# Nanobody mutations against UPF0235 protein GQ469_05510

The target was UPF0235 protein GQ469_05510, from Methanosarcinales.

Target sequence: MSIKDAVRDGGDGVLIDIEVTPGTKTVKVPSGYNPWRKRIEVRLSREAQKGKANQQLIRELSGMLGIKENDVTLISGHTAHKKTVRIRGMNLEQVLNLMESMVDKL

Starting nanobody, numbered sequentially along its chain: QVQLVESGGGLVQAGGSLRLSCAASGSIFNIITMGWYRQAPGKERELVAAILSSGKLLYADSVKGRFTISRDNAKNTVYLQMNSLKPEDTAVYYCNFVTRRYTGGSTTYENYWGKGTPVTVSS

Predicted complex (target, then binder):
Amino acid sequence: MSIKDAVRDGGDGVLIDIEVTPGTKTVKVPSGYNPWRKRIEVRLSREAQKGKANQQLIRELSGMLGIKENDVTLISGHTAHKKTVRIRGMNLEQVLNLMESMVDKL
Amino acid sequence: QVQLVESGGGLVQAGGSLRLSCAASGSIFNIITMGWYRQAPGKERELVAAILSSGKLLYADSVKGRFTISRDNAKNTVYLQMNSLKPEDTAVYYCNFVTRRYTGGSTTYENYWGKGTPVTVSS
Repeated sequence: MSIKDAVRDGGDGVLIDIEVTPGTKTVKVPSGYNPWRKRIEVRLSREAQKGKANQQLIRELSGMLGIKENDVTLISGHTAHKKTVRIRGMNLEQVLNLMESMVDKL
Repeated sequence: QVQLVESGGGLVQAGGSLRLSCAASGSIFNIITMGWYRQAPGKERELVAAILSSGKLLYADSVKGRFTISRDNAKNTVYLQMNSLKPEDTAVYYCNFVTRRYTGGSTTYENYWGKGTPVTVSS
């Protein structure tokens, strides 16, 4: 199993499946990959309430991929730890390479 | 405040080579991405190549096998060796550094851009 099971072409962008741990002391993006859940793991320092962790996730991913925040959209899981984001402006191969590189860095 | 300065652009015949350089005007810490973008007239800027914080290199499909990105670890300098140039490579080339810092438990990201260096590939 590889992170490509968490990253796919969604037709209107590249989709990334993520599991968030909010409210941690430190921010780790990514913090790992769960091959059983097929999700990229992320630790965020913001609490989940009022979409704060969701905004931190968008910022972390956009900076990590070298793309603007407006090209990262949370499309599901707004109130859940299991989330899916859409990436615009990058092809699947580029996103996959970036996500693999960032996970390996853990 | 910190400026990136590109150099090495110019006019070259198809099949030729150019080497672009990009250096920061001062110290930049916490760089996680060093990349090259290009923009042709009437077209959107596109990612050509990048060096990720893990050391992984990315290339656009249109330049794979022809372009090589590299960096000088002793300086905040990134290079793009462009071989087998084609007229479709004609563009203004920009370098970009992305930094990542943790401040007060939150991550912030910054992009530094150069002013661009024109590349023209004639047939």

Every structure here, and every verdict on whether a mutation helped binding, hurt it or left it alone, came from computation rather than measurement.

## L52K

We begin in the nanobody's CDR2, where L52K sent computed binding down. A hydrophobic leucine had become a long, positively charged lysine. Neither the starting design nor this variant could be placed on the target with confidence, so no particular contact could be blamed. The starting sequence remained our working design.

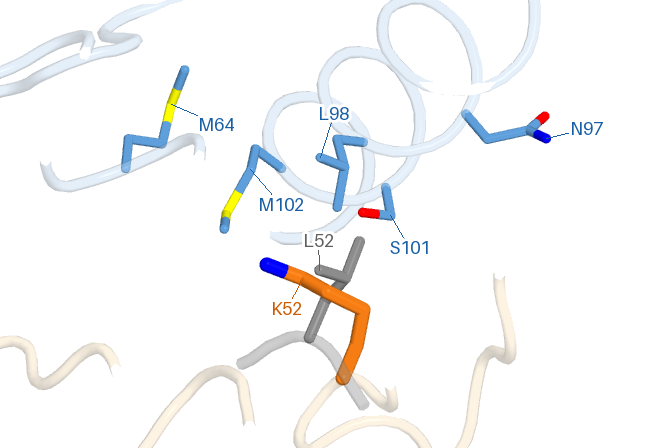
L52K near target N97, L98 and S101, with the old side chain in gray, the new one in orange and the target's residues in blue. The close-ups each come from a single predicted structure, whose polar contacts are dashed; the description keeps to bonds found in a majority of the models.

## L58E

Further along the binder's CDR2, L58E weakened the modelled interaction. Glutamate brought a negative charge, which is costly to bury without a partner. Whether that mattered here was unclear, since the binding position was uncertain before and after.

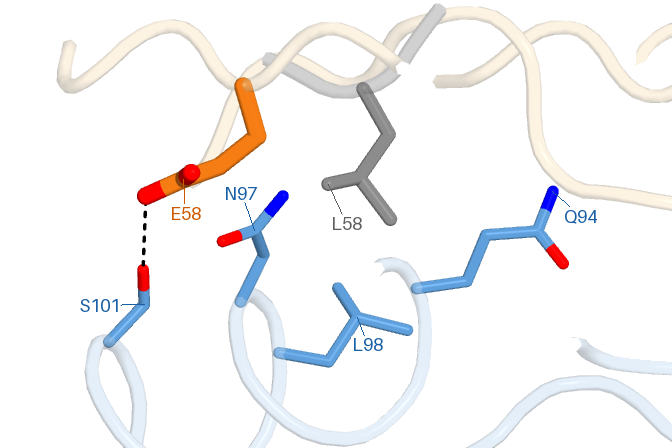
L58E, shown with target Q94, N97, L98 and S101.

## Y109K

Y109K, in the binder's CDR3, scored below the working design for predicted binding. It exchanged a broad aromatic ring for a flexible chain with a charged tip. With no dependable model of either complex, contacts offered no explanation.

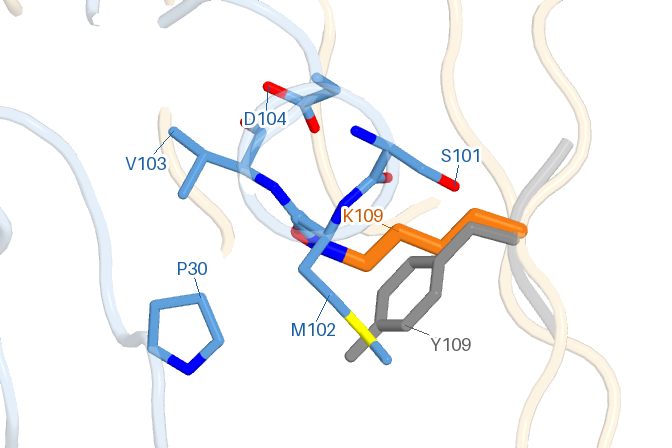
Y109K with target P30, S101 and M102, the old binder overlaid on the new pose.

## S106R

Staying in CDR3, we come to S106R, and computed binding fell. The binder's small serine gave way to an arginine, adding both bulk and positive charge. The placement on the target stayed unresolved, and we cannot say which property counted.

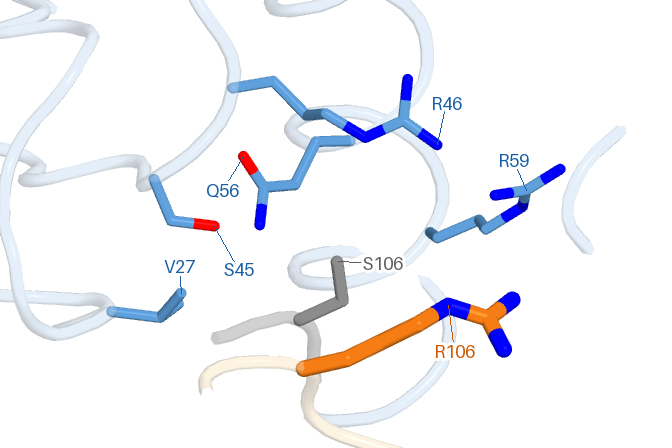
S106R alongside target V27, S45 and R46.

## R100W

With R100W, also in the binder's CDR3, the modelled interaction got weaker. This mutation removed a charge and supplied a large aromatic surface. Tryptophan can pack well where a suitable hollow exists, but no reliable fit emerged.

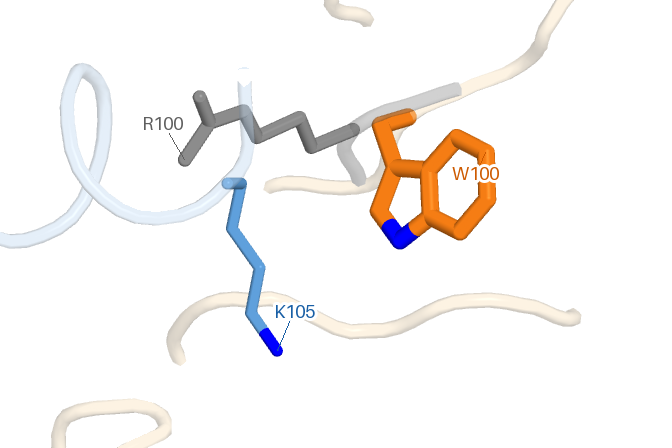
R100W and target K105, with the old binder superimposed on the new pose.

## V98E

V98E lowered computed binding relative to the working design. Near the start of the binder's CDR3, a compact hydrophobic valine became an acidic glutamate. That could have affected the loop's shape or its surface, and the uncertain models did not distinguish the two.

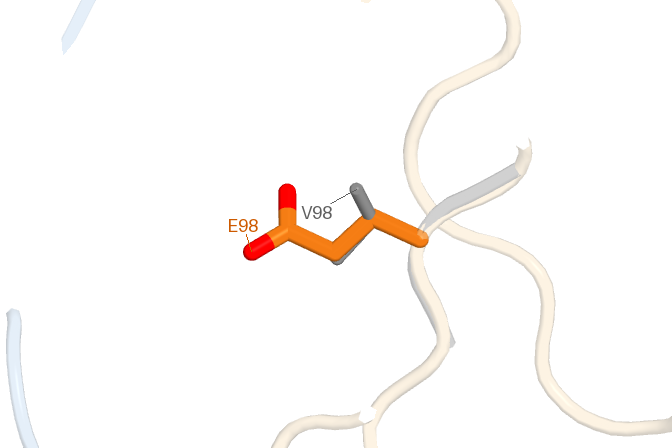
V98E, with the old binder overlaid on the new pose and no target residue near enough to draw.

## L52G

Back in CDR2, L52G came out below the working design in predicted binding. Glycine took the binder's side chain away altogether and gave the backbone more freedom. As with lysine at this position, there was no trustworthy interface to interpret.

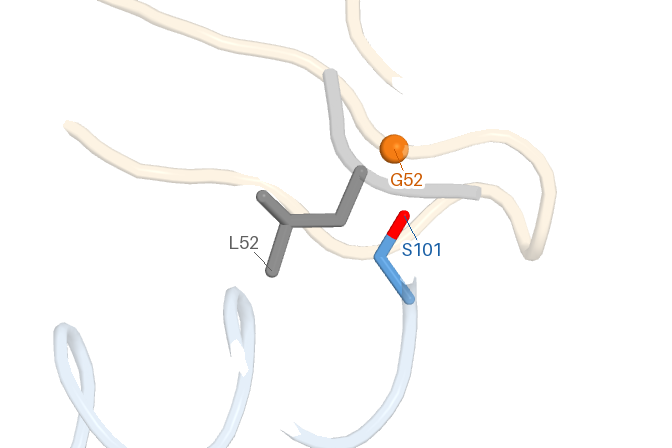
L52G with target S101, the old binder superimposed on the new pose.

## S54F

Two positions along, S54F made the modelled interaction weaker. A small polar residue in the binder's CDR2 became a bulky hydrophobic ring. The nanobody still found no convincing place on the target, and the cause remained open.

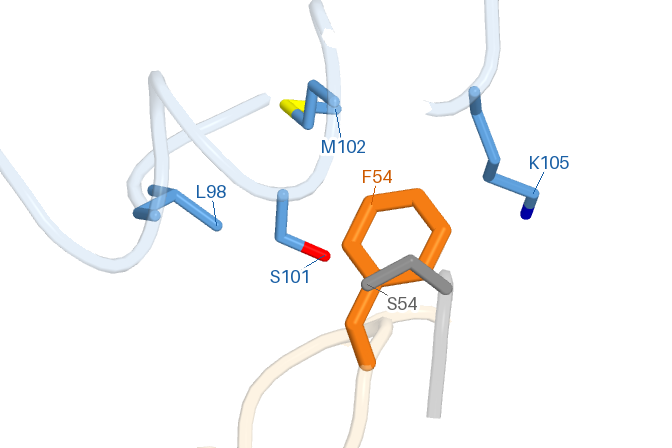
S54F beside target L98, S101, M102 and K105.

## Y109E

Computed binding went down with Y109E. This CDR3 position of the binder had now fared poorly with a charge of either sign. That suggested the loss of tyrosine itself mattered, although no dependable contacts backed the inference.

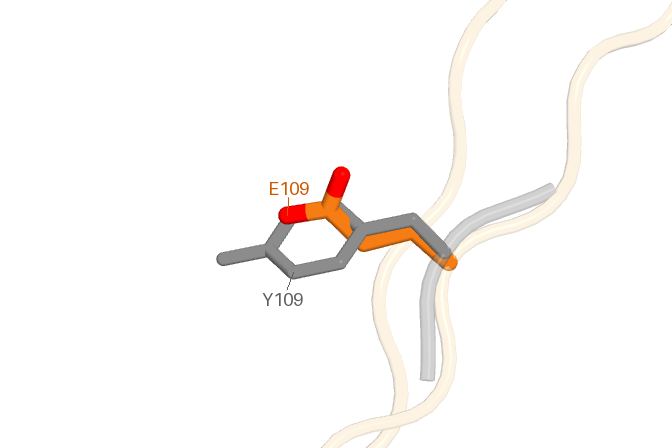
Y109E, with the old binder overlaid on the new pose and no target residue within drawing range.

## L58F

L58F, in the binder's CDR2, scored below the working design for predicted binding. Unlike glutamate, phenylalanine kept the position hydrophobic, so that property alone was apparently insufficient. Leucine's size or shape may have mattered, but the complex was too uncertain to tell.

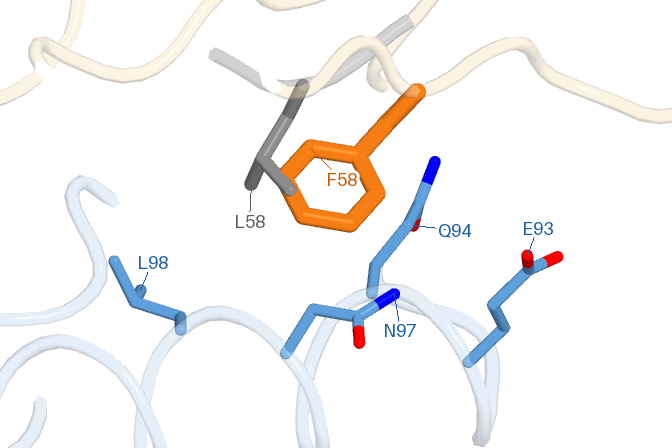
L58F, shown with target E93, Q94, N97 and L98.

## Y109R

For Y109R, the modelled interaction was weaker than the working design's. Arginine has a flat end group that can sometimes stand in for a ring, yet it joined lysine and glutamate as a poor replacement for this CDR3 tyrosine of the binder. The binding arrangement remained undefined.

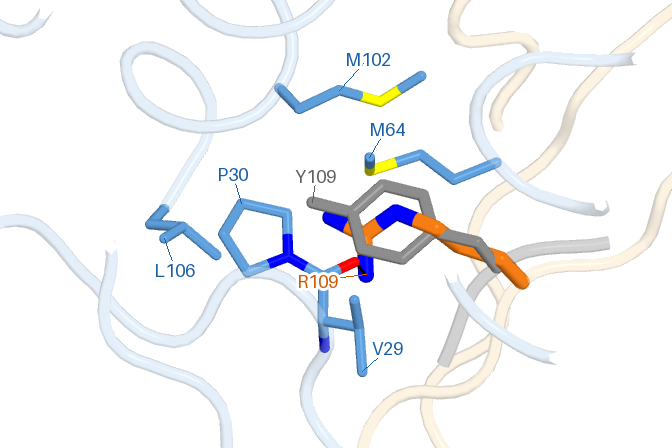
Y109R with target V29, P30, M64 and M102, the old binder overlaid on the new pose.

## L52R

L52R brought computed binding down. Lysine, glycine and arginine had all given up the branched hydrocarbon side chain at this CDR2 position of the binder, perhaps their shared weakness. Without a reliable placement, that was only an inference.

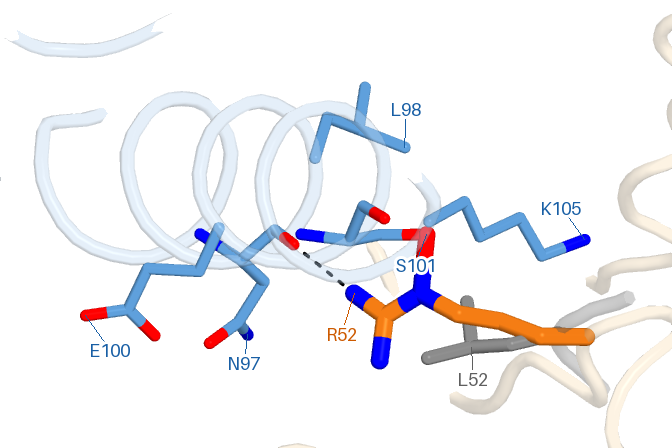
L52R with target N97, L98 and S101, the old binder superimposed on the new pose.

## I32F

Now to the binder's CDR1, where I32F weakened the modelled interaction. The side chain stayed hydrophobic but became larger and flatter. Neither version gave contacts firm enough to explain the result, and the working design was still the starting sequence.

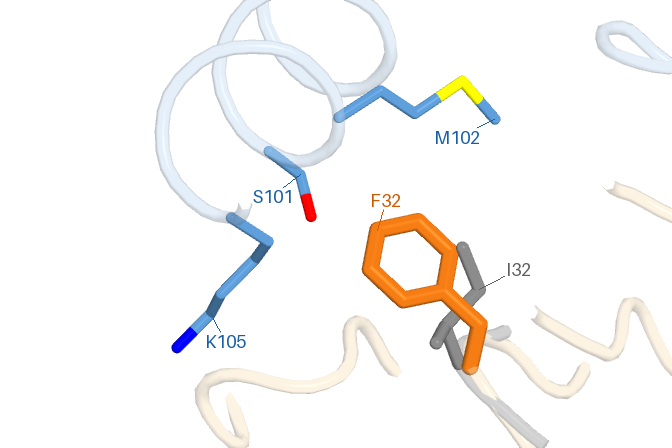
I32F with target S101, M102 and K105, the old binder overlaid on the new pose.

## F29S

With F29S, also in CDR1, computed binding went up sharply. The binder lost a large hydrophobic ring and gained a small hydroxyl-bearing side chain.

Now, you might expect the serine to have found a hydrogen-bond partner across the interface. In fact, S29 made no consistent contact with the target, so its own contacts did not explain the gain. The effect was plausibly indirect: phenylalanine may have held CDR1 in an awkward shape, or encouraged competing orientations on the target. F29S was carried forward as the working design.

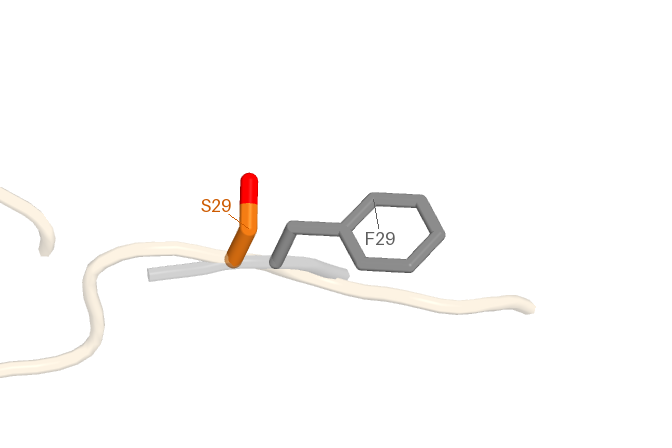
F29S, with the old binder superimposed on the new pose and no target residue close enough to draw.

## L52I

Added on top of F29S, the CDR2 mutation L52I made the modelled interaction much stronger. The binder's leucine had rested against N97 and L98 on a target helix, and isoleucine rested against the same residues.

These side chains are isomers, with isoleucine branching closer to the backbone. It may have fitted that helical surface more snugly or steadied CDR2. A preference for a branched hydrophobic residue would also fit the earlier losses with lysine, glycine and arginine, though those were tested before F29S.

Elsewhere, binder D61 lost a hydrogen bond to target N91 and came near the like-charged target E93. Binder R100 lost its hydrogen bond to the backbone of target M102. Those shifts looked unfavorable, so the contacts did not account for the size of the gain. The working design now carried F29S/L52I.

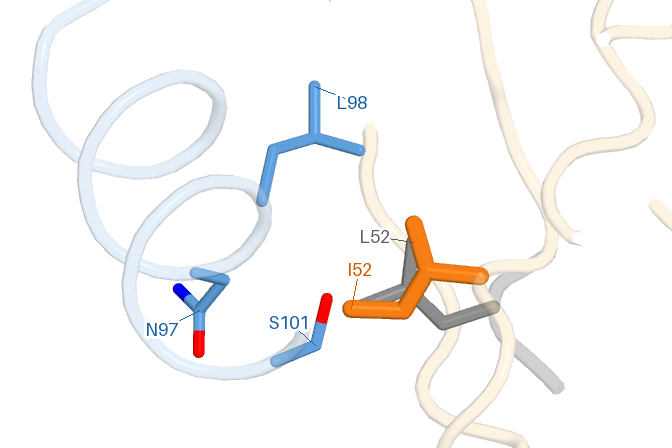
L52I beside target N97, L98 and S101.

## T107I

T107I, in the binder's CDR3, scored far below the working design for predicted binding. The threonine side chain had hydrogen-bonded to the backbone of V27 and V29 in a target loop, while its own backbone paired with that of V27.

Isoleucine kept the backbone pairing and lay against target K28, but the side-chain hydrogen bonds vanished. Both residues branch next to the backbone, and only threonine carries a hydroxyl. The likely lesson was that this loop's exposed backbone needed a polar partner, and added hydrophobic contact could not compensate. T107 stayed.

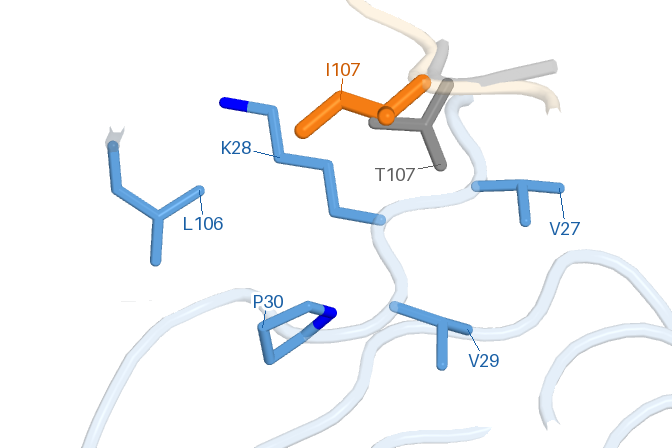
T107I along target V27, K28 and V29.

## N111S

Computed binding went down with N111S, toward the end of CDR3. The binder's asparagine had formed a hydrogen bond to the backbone of target G63, in a helix. Serine only grazed target G63 and G66.

Notice that serine can form hydrogen bonds too. It was probably just too short to reach the backbone from this position, so the working design kept N111.

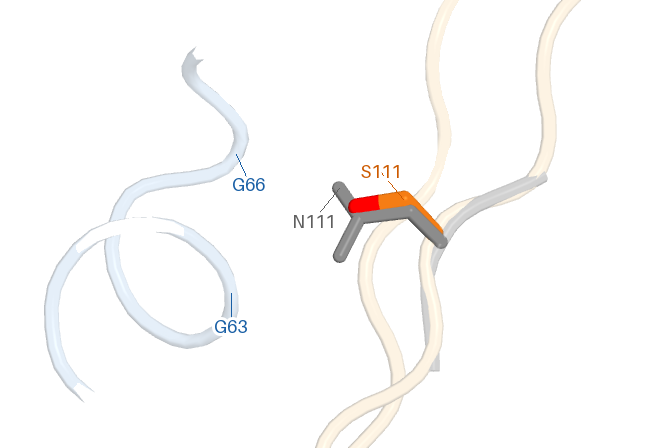
N111S, shown with target G63 and G66.

## S106Y

The modelled interaction got much weaker with S106Y. In the working design, this CDR3 serine of the binder nestled against target V27 and hydrogen-bonded to its backbone. With tyrosine, the nanobody could no longer be placed reliably at all.

Tyrosine retained a hydroxyl, but at the far end of a large ring. Together with the earlier loss from arginine, this suggested that the position needed a small side chain to let the two loops approach closely. The mutation was dropped.

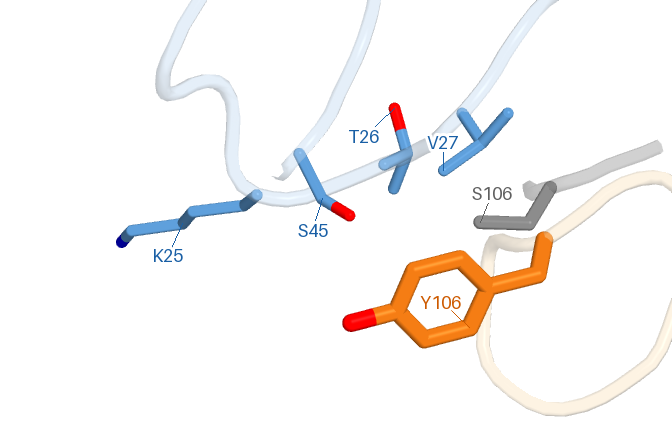
S106Y with target K25, T26 and V27, the variant overlaid on the earlier design's pose.

## S53T

S53T, in the binder's CDR2, drove computed binding sharply down. Serine had only brushed S101 and K105 on the target helix, whereas threonine pressed against K105.

So a closer contact came with a much poorer prediction, and the contacts alone did not say why. Threonine's extra methyl group may have crowded the helix or strained CDR2 beside I52. The working design retained S53.

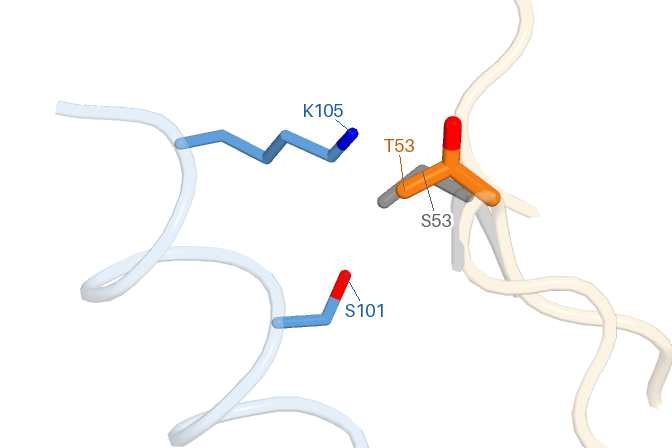
S53T next to target S101 and K105.

## The resulting design

The best design overall was F29S/L52I. Its predicted binding was far above that of the starting nanobody, and its interface was modelled with confidence.

Final sequence: QVQLVESGGGLVQAGGSLRLSCAASGSISNIITMGWYRQAPGKERELVAAIISSGKLLYADSVKGRFTISRDNAKNTVYLQMNSLKPEDTAVYYCNFVTRRYTGGSTTYENYWGKGTPVTVSS

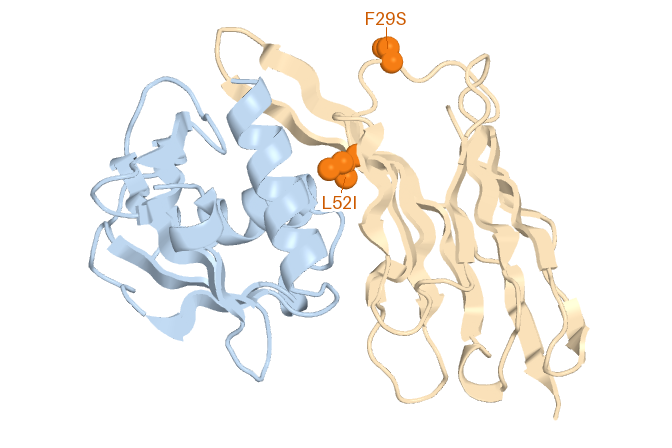
The whole final complex, with the target in pale blue, the binder in pale orange and the side chains that differ from the start as orange spheres.

## What this target wanted from a binder

Along the target helix carrying Q94, N97, L98 and M102, the predictions favored medium-sized, branched hydrophobic side chains. Binder I52 lay against N97 and L98, L58 against Q94 and N97, and I32 against M102. Polar contacts complemented these: binder K56 hydrogen-bonded to target N97, and the backbone of binder Y59 to target Q94.

In CDR3, the predictions favored polar groups at the right distance from the target's backbone. That meant a small hydroxyl-bearing residue at binder position 106 for target V27, threonine at 107 for V27 and V29, and asparagine's reach at 111 for G63. Binder Y109 did double duty, hydrogen-bonding to the backbone of target V29 while lying against G63 and M64.

The framework also carried part of the modelled interface, although no mutation tested it. Binder Y37 hydrogen-bonded to the backbone of target L65 and G66, and binder R45 leaned on target K68. Binder L47 paired its backbone with target G89 and sat against M90 and Q94. Salt bridges joined binder E44 to target R88 and binder K64 to target E93, while binder E44 and D61 sat near like charges on target D71 and E93, respectively.

The predictions argued against extra bulk at binder positions 32, 53, 54, 58 and 106, and against the charged replacements tried at 52, 58, 98 and 109, though much of that evidence came from designs with uncertain placement. They also disfavored removing the hydroxyl at 107 or shortening 111. What they favored was serine over phenylalanine at 29, isoleucine at 52, and an intact set of CDR3 hydrogen bonds to the target's backbone.